Notebook on a nanobody against a GatB/YqeY domain protein

The target is a GatB/YqeY domain-containing protein from Lactobacillales, and the binder is a nanobody of 113 residues. Structures and outcomes here are all computed; none of the binding effects has been measured in an experiment.

Target sequence: MKAKDKESLAVLRMLKAALQNDQISKGNELSEDEELTVLSREMKQRRESLAEFKDAGREDLVEQTEAAMNLVGNYLPQQLSVNELKAIIQEAITKVDAKSMKDFGKVMGVVVPLTKGKADGNEVNRLVKELLNA

Starting binder sequence: QVQLQESGGGLVQPGGSLRLSCAASGTTISDMPMGWYRQAPGKERELVASILFKVLINYAESVEGRFTISRDNVKNTLYLQMNSLKPEDTAMYYCRDILEDSWGQGTQVTVSS

Structure prediction before any mutation:
Amino acid sequence: MKAKDKESLAVLRMLKAALQNDQISKGNELSEDEELTVLSREMKQRRESLAEFKDAGREDLVEQTEAAMNLVGNYLPQQLSVNELKAIIQEAITKVDAKSMKDFGKVMGVVVPLTKGKADGNEVNRLVKELLNA
Amino acid sequence: QVQLQESGGGLVQPGGSLRLSCAASGTTISDMPMGWYRQAPGKERELVASILFKVLINYAESVEGRFTISRDNVKNTLYLQMNSLKPEDTAMYYCRDILEDSWGQGTQVTVSS
């Protein structure tokens, strides 16, 4: 078994535990959407740890964390890049003729269906605000 | 002791279909990371499809759109539905419990005219 397989197994065990914890809190089996929410939350936490390791100069931990995140990324819907998100948001701004933050809701009404499950909602919000204020 | 037993292989013409089954005992496979792998003669064993939980399903590019992984928690059985079979799908197919690293003995799939 390759070393990356052992790191991937550890990530899978952690994800299973996270799903079990949320299922216990709910008192019932998770829906597919609830499962996706838990898994996306866990990916966000791993990205935050990656940033901490990079800030500390720990390239060894960065590589380990990136390998684990690649495994999860292979199974989740393909995530949109910042450039892809900006393109979608700009198209939505043009479509609803948005001029300012007063139009935020109109823009989000177009963007959210196109980005659901493919982007961090906080990142989407930030980019929409950025592009509306440009 | 986890035990996995594959069945449903056989000889089929190109364009045909087969459904592989993997019966599990000694463990419950519901919500467990499970996978189908295959090994053609002279090649390394490769992942064909995996199902980790409910929504984490992945397919090898060569089989996407043609193969479907699923499981029946009541029968404790993993399935691989194989449609539009091609000669290059000829291989021994294995079921795996990923976390326990447990493998079945395999079932042969041969796609030939």

Numbering runs sequentially along each chain, so binder positions do not follow an antibody numbering scheme. In the starting model the nanobody sits mainly on target helices, with CDR2 at the centre. Binder Phe53 lies against target Leu15, Lys16 and Leu19. Binder Lys54 forms a salt bridge with target Glu29 and sits near Glu32 and Glu35, while Val55 touches Glu32, Glu35 and Leu36. Binder Leu56 reaches Leu39, Tyr75 and Leu76, and Asn58 also meets Tyr75. From CDR1, Met32 covers Lys16, and Asp31 sits close to Glu29, which carries the same charge. From CDR3, Leu99 touches Leu12 and Arg13, and Asp101 reaches Met1. This design is the first parent.

Trial 1 makes two CDR2 swaps, F53T and L56N. Mutant F53T, L56N; the target binding is predicted to be greatly diminished, and the parent stays. Phe53 had covered Leu15, Lys16 and Leu19, and Leu56 had covered Leu39, Tyr75 and Leu76. The model gives no reliable placement for the new side chains. Probably the smaller, polar residues suit these greasy surfaces poorly, though the pair cannot be separated.

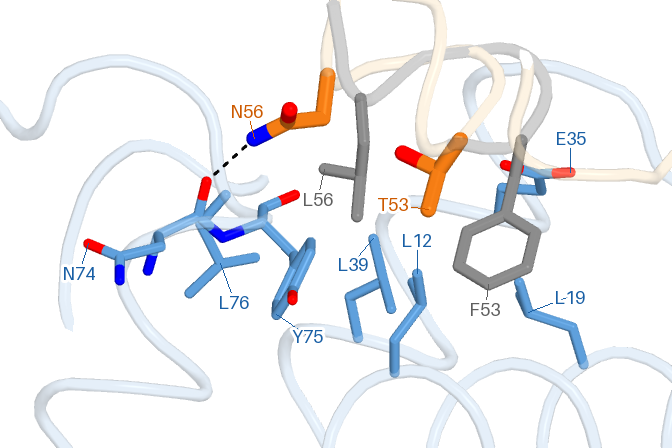
Close-up of F53T and L56N with target residues including Leu19, Leu39 and Tyr75; the old side chains are gray, the new ones orange and the target's residues blue. Each close-up shows one of several predicted models, with close polar atoms joined by dashes; the text follows the consensus of the predictions, so the two can differ.

Trial 2 turns to CDR3 with L99A and D101E. For the L99A, D101E variant, predicted affinity for the target relative to the parent falls, and the parent stays. Leu99 had touched Leu12 and Arg13, its backbone hydrogen-bonding to Arg13, and Asp101 had touched Met1. The new contacts cannot be read with confidence. Alanine's smaller side chain may leave Leu12 less covered, but the share of each swap is unknown.

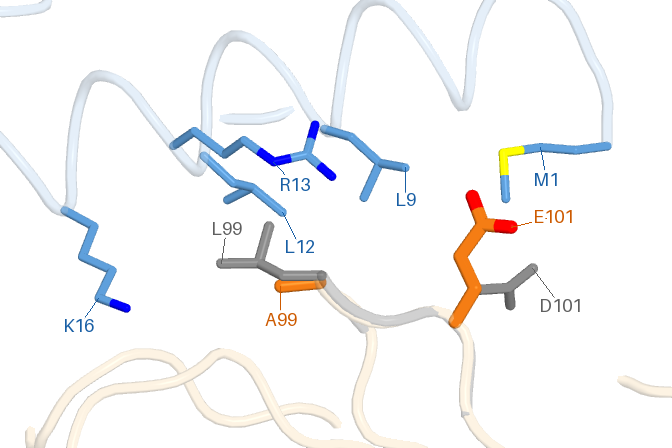
Close-up of L99A and D101E, laid onto the earlier design's pose, with target residues including Met1, Leu12 and Arg13.

Trial 3 makes one CDR2 swap, F53Y. Bearing the F53Y substitution, the binder is predicted to bind the target more strongly, and it becomes the parent. Phe53 had rested on Leu15, Lys16 and Leu19; Tyr53 sits against Leu19 and Glu35. Binder Leu52 now touches Leu15, and Asp31 is no longer close to Glu29. Tyrosine keeps the aromatic ring and adds a polar hydroxyl, which plausibly suits a spot where a leucine adjoins a glutamate.

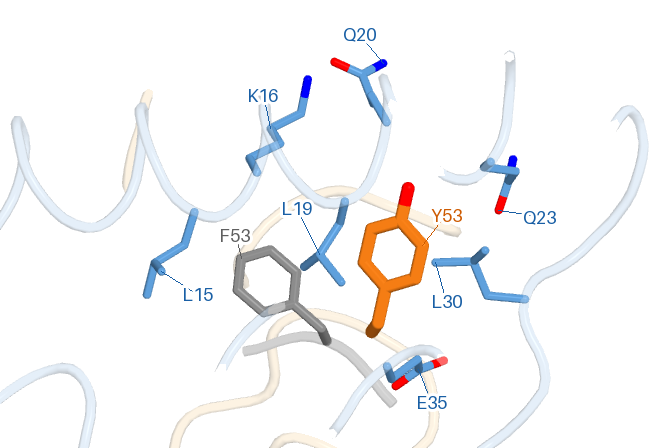
Close-up of F53Y with target residues including Leu15, Lys16, Leu19 and Glu35.

Trial 4 swaps the neighbouring CDR2 lysine, K54H. For binding to the target, K54H is predicted to be inconsequential, and the parent stays. Lys54 had a salt bridge with Glu29 and a side-chain hydrogen bond to the backbone of Leu30. His54 loses both but hydrogen-bonds to Glu35, and the binder's backbone bond to Glu35 remains. That new polar contact may offset the lost ones.

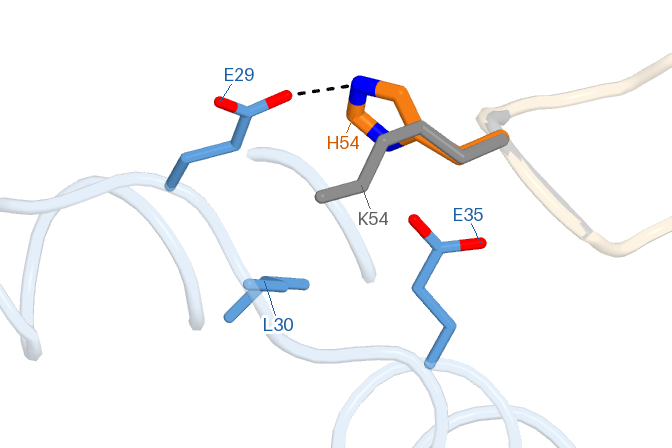
Close-up of K54H with target residues Glu29, Leu30 and Glu35.

Trial 5 tests N58T, at the end of CDR2. It is the N58T variant whose binding to the target is assessed here, and that binding is predicted to be on par with that of the parent, which stays. Asn58 and Thr58 both lie against Asn74 and Tyr75, and binder Asp31 picks up a hydrogen bond to Gln20. Both side chains are small and polar, which probably explains the even result.

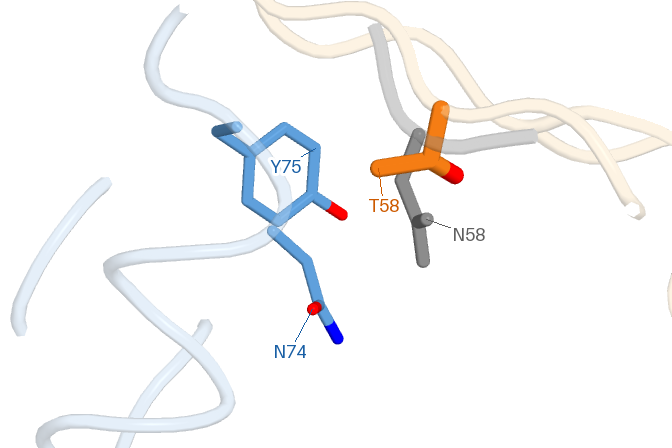
Close-up of N58T with target residues Asn74 and Tyr75.

Trial 6 pairs K54Y with L56N, both in CDR2. Mutant K54Y, L56N; the target binding is predicted to be greatly diminished, and the parent stays. Lys54 had bonded to Glu29 and to the backbone of Leu30, while Leu56 had lain against Leu19, Glu35, Leu39 and Tyr75. Neither replacement gets a trustworthy position. Tyrosine cannot supply lysine's positive charge, and asparagine is a poor match for leucines, so either loss could contribute.

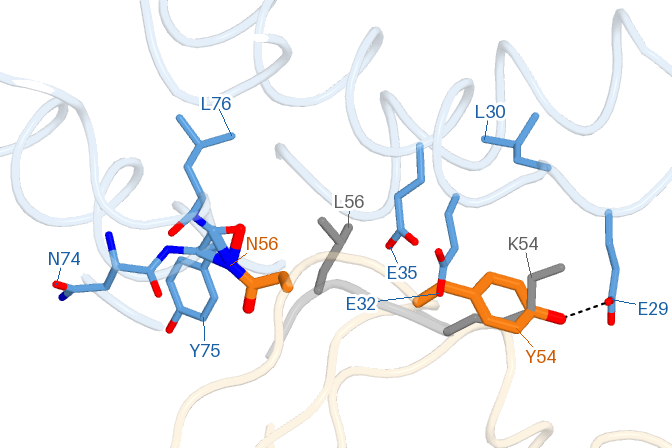
Close-up of K54Y and L56N with target residues including Glu29, Glu35 and Tyr75.

Trial 7 combines D31S in CDR1 with V55I in CDR2. For the D31S, V55I variant, predicted affinity for the target relative to the parent rises, and both swaps are carried forward. Asp31 had made only slight contact with Lys16 and Gln20, and Ser31 keeps a slight one with Lys16. Val55 had met Glu32 and Glu35; Ile55 also reaches Leu36 and Leu39, keeping the backbone hydrogen bond to Glu35. The larger greasy side chain probably helps, but the trial does not isolate it from D31S.

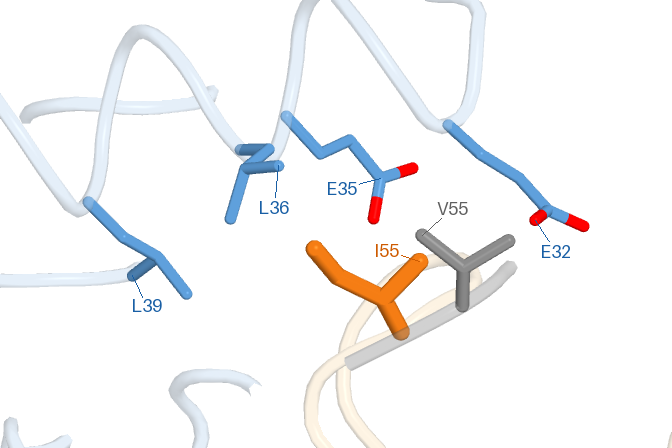
Close-up of V55I with target residues Glu32, Glu35, Leu36 and Leu39.

Trial 8 combines L56I and N58D in CDR2. Bearing the L56I, N58D substitutions, the binder is predicted to bind the target more strongly, and this variant becomes the parent. Leu56 had touched Leu15, Leu19, Leu39 and Tyr75; Ile56 keeps all but Leu19. Asn58 had only grazed Tyr75, whereas Asp58 lies against it and hydrogen-bonds to it. That added polar contact may be the gain, though the two swaps are not tested apart.

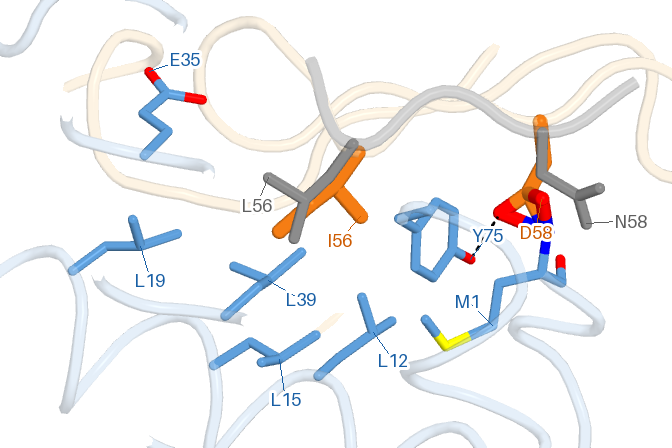
Close-up of L56I and N58D with target residues including Leu15, Leu39 and Tyr75.

Trial 9 joins Y53L in CDR2 to L99R in CDR3. For binding to the target, Y53L with L99R is predicted to be very harmful, and the parent stays. Tyr53 had rested on Leu19 and Glu35, and Leu99 on Arg13. The new side chains have no dependable placement. Arg99 would bring positive charge near the target's Arg13, and Leu53 lacks tyrosine's hydroxyl; either might hurt.

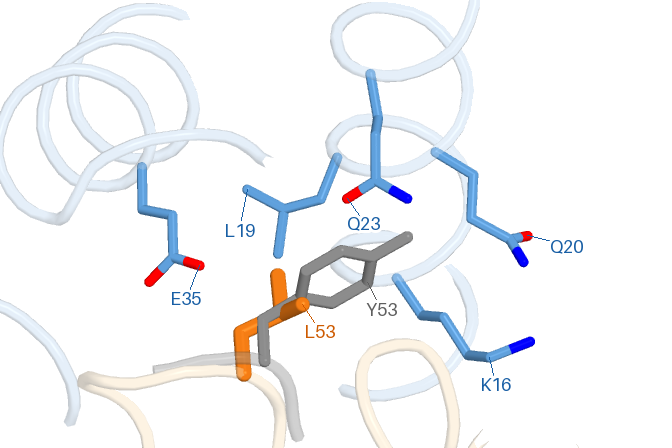
Close-up of Y53L with target residues including Lys16, Leu19 and Glu35.

Trial 10 puts phenylalanine back at CDR2 position 53, Y53F. It is the Y53F variant whose binding to the target is assessed here, and that binding is predicted to be far weaker than that of the parent, which stays. Tyr53 had met Leu19 and Glu35; Phe53 spreads over Leu12, Leu15, Lys16 and Leu19. Lys54 also loses its hydrogen bond to the backbone of Leu30. More greasy contact does not rescue the swap, which suggests that the hydroxyl matters here.

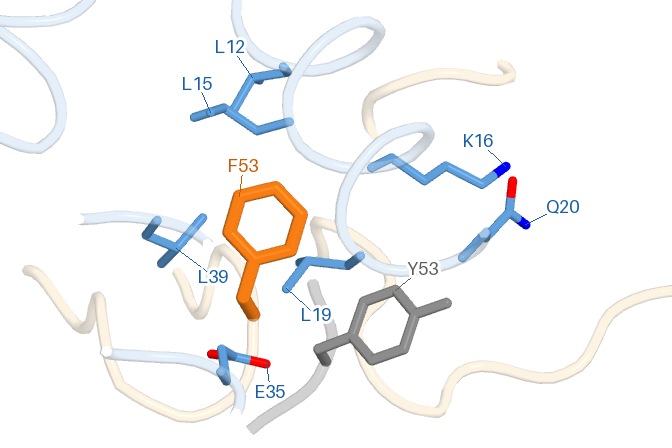
Close-up of Y53F with target residues including Leu12, Leu15, Leu19 and Glu35.

Trial 11 pairs I57P in CDR2 with R96N in CDR3. Mutant I57P, R96N; the target binding is predicted to be greatly diminished, and the parent stays. Ile57 had only brushed Tyr75, and Arg96 had no steady target contact. Direct contacts therefore do not explain the drop. Proline restricts the backbone and may disturb CDR2, but R96N could share the blame.

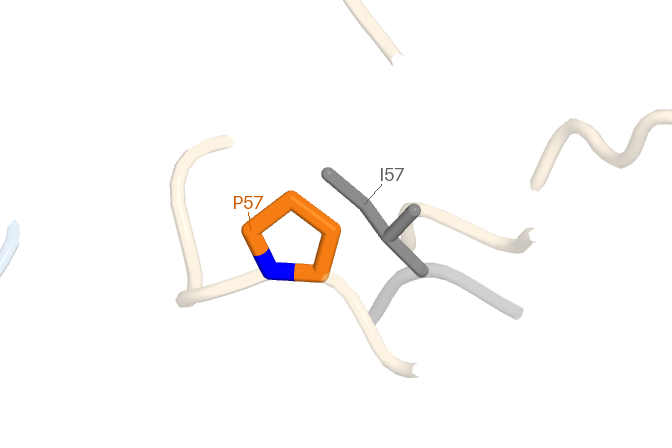
Close-up of I57P, with no target residue close enough to be drawn.

Trial 12 changes adjacent CDR2 residues, K54I and I55G. For the K54I, I55G variant, predicted affinity for the target relative to the parent falls sharply, and the parent stays. Lys54 had bonded to Glu29 and the Leu30 backbone; Ile54 instead touches Glu35, Leu36, Leu76 and Pro77. Ile55 had covered Glu32, Glu35, Leu36 and Leu39, while Gly55 only grazes Glu32. The whole pose shifts. Loss of lysine's charge and of isoleucine's greasy side chain are both plausible causes.

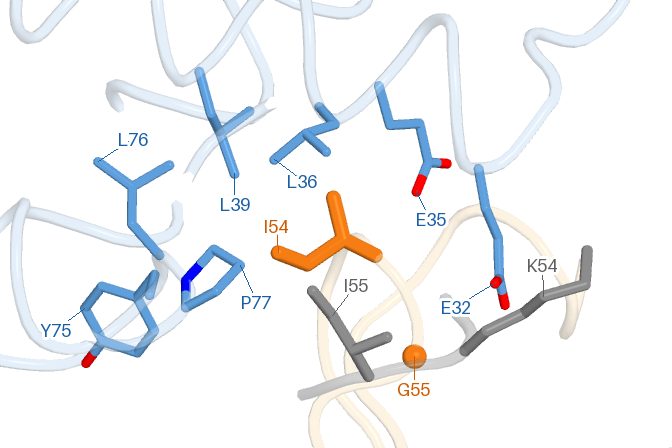
Close-up of K54I and I55G, the old binder laid onto the new pose, with target residues including Glu35, Leu36, Leu39 and Leu76.

Trial 13 combines Y53F and D58R in CDR2. Bearing the Y53F, D58R substitutions, the binder is predicted to bind the target far less strongly, and the parent stays. Phe53 again covers Leu12, Leu15, Lys16 and Leu19 in place of tyrosine's contacts with Leu19 and Glu35. Arg58 still lies against Tyr75 but loses aspartate's hydrogen bond. Y53F alone was already predicted to be very harmful, so the effect of D58R remains unclear.

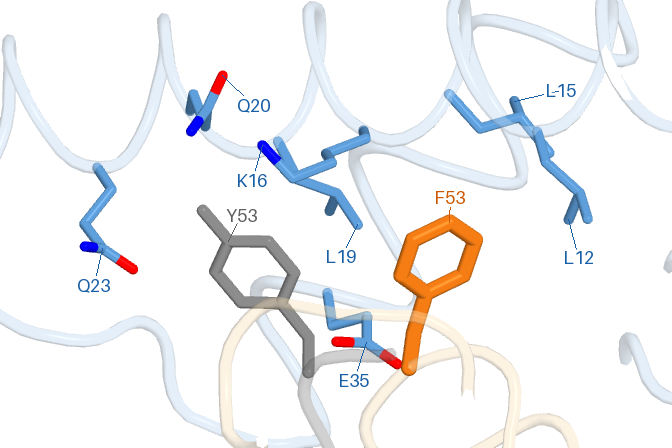
Close-up of Y53F with target residues including Leu12, Lys16, Leu19 and Glu35.

Trial 14 tests S31V in CDR1. For binding to the target, S31V is predicted to be inconsequential, and the parent stays. Ser31 had lightly touched Lys16; Val31 makes similarly light contact with Lys16, Gln20 and Gln23. Binder Tyr53 gains a hydrogen bond to Gln23, without a predicted benefit. Position 31 probably lies too far out for this change of polarity to matter much.

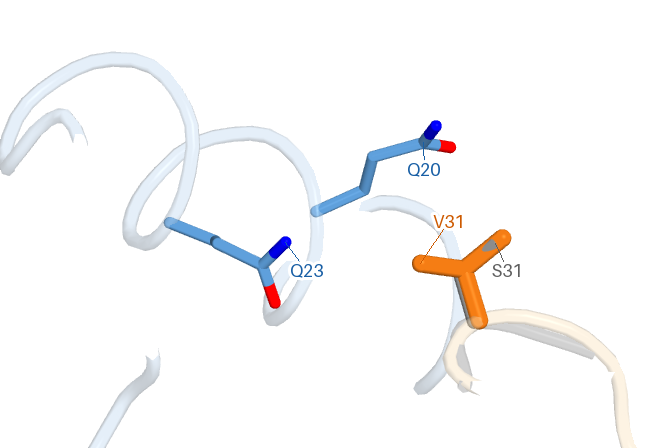
Close-up of S31V with target residues Gln20 and Gln23.

Trial 15 pairs Y53W and I56M in CDR2. It is the Y53W, I56M variant whose binding to the target is assessed here, and that binding is predicted to be far weaker than that of the parent, which stays. Trp53 extends from Leu19 and Glu35 to Gln20, Gln23 and Leu30, and Met56 keeps Ile56's contacts with Leu15, Leu39 and Tyr75. Leu52, however, loses Leu15 and Lys16. Tryptophan's bulk may be what displaces it, but the pair leaves this open.

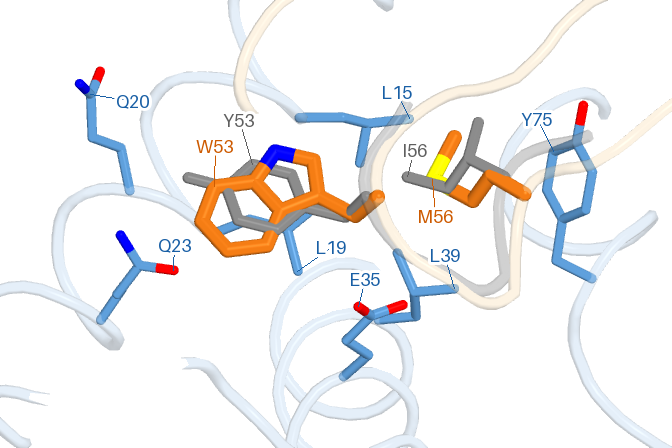
Close-up of Y53W and I56M with target residues including Leu19, Gln23, Leu39 and Tyr75.

Trial 16 tests I56Y in CDR2. Mutant I56Y; the target binding is predicted to be greatly diminished, and the parent stays. Ile56 had met Leu15, Leu39 and Tyr75. Tyr56 keeps these, adds Leu19 and Glu35, and hydrogen-bonds to the backbones of Glu35 and Leu39. The contacts alone would not foretell a loss; the larger side chain may simply be costly to accommodate.

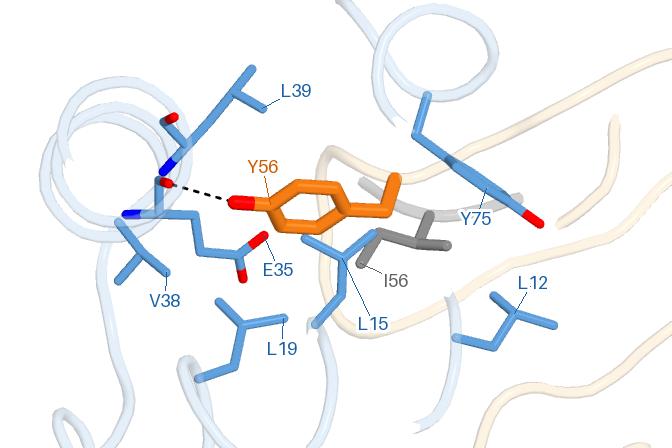
Close-up of I56Y with target residues including Leu15, Glu35, Leu39 and Tyr75.

The overall best is the variant from trial 8, carrying D31S, F53Y, V55I, L56I and N58D relative to the start. Its predicted binding is far stronger than the starting design's.

Final binder sequence: QVQLQESGGGLVQPGGSLRLSCAASGTTISSMPMGWYRQAPGKERELVASILYKIIIDYAESVEGRFTISRDNVKNTLYLQMNSLKPEDTAMYYCRDILEDSWGQGTQVTVSS

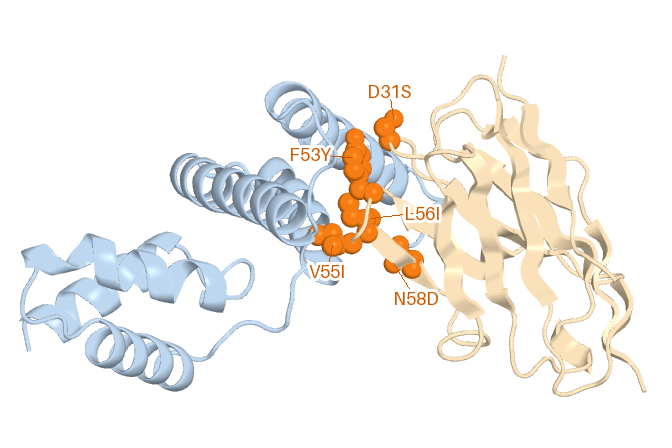
The whole final complex, with the target pale blue, the binder pale orange and the side chains that differ from the start shown as orange spheres.

The predictions favor a binder whose CDR2 answers a mixed surface of leucines, glutamates and Tyr75. Position 53 carries much of the interface and favors tyrosine: phenylalanine alone is predicted to be far worse in the later parent, and threonine, leucine and tryptophan all appear in losing pairs. Position 54 favors a polar side chain that can bond to the target's glutamates; lysine and histidine come out about even, while tyrosine and isoleucine appear only in losing pairs. Position 55 seems to want a branched, greasy side chain against Leu36 and Leu39, with glycine best avoided, though every swap there came with another. Position 56 favors a medium-sized greasy residue such as isoleucine or leucine; tyrosine is best avoided, and asparagine looks doubtful. Position 58 tolerates small polar residues facing Tyr75, and aspartate may add a useful hydrogen bond. In CDR3, keeping Leu99 near Leu12 and Arg13 looks prudent, since alanine and arginine both appear in losing pairs. Position 31 is more forgiving, with serine and valine about even. Above all, the predictions caution against counting contacts: Y53F and I56Y both touch more of the target, yet both are predicted to bind it far less strongly.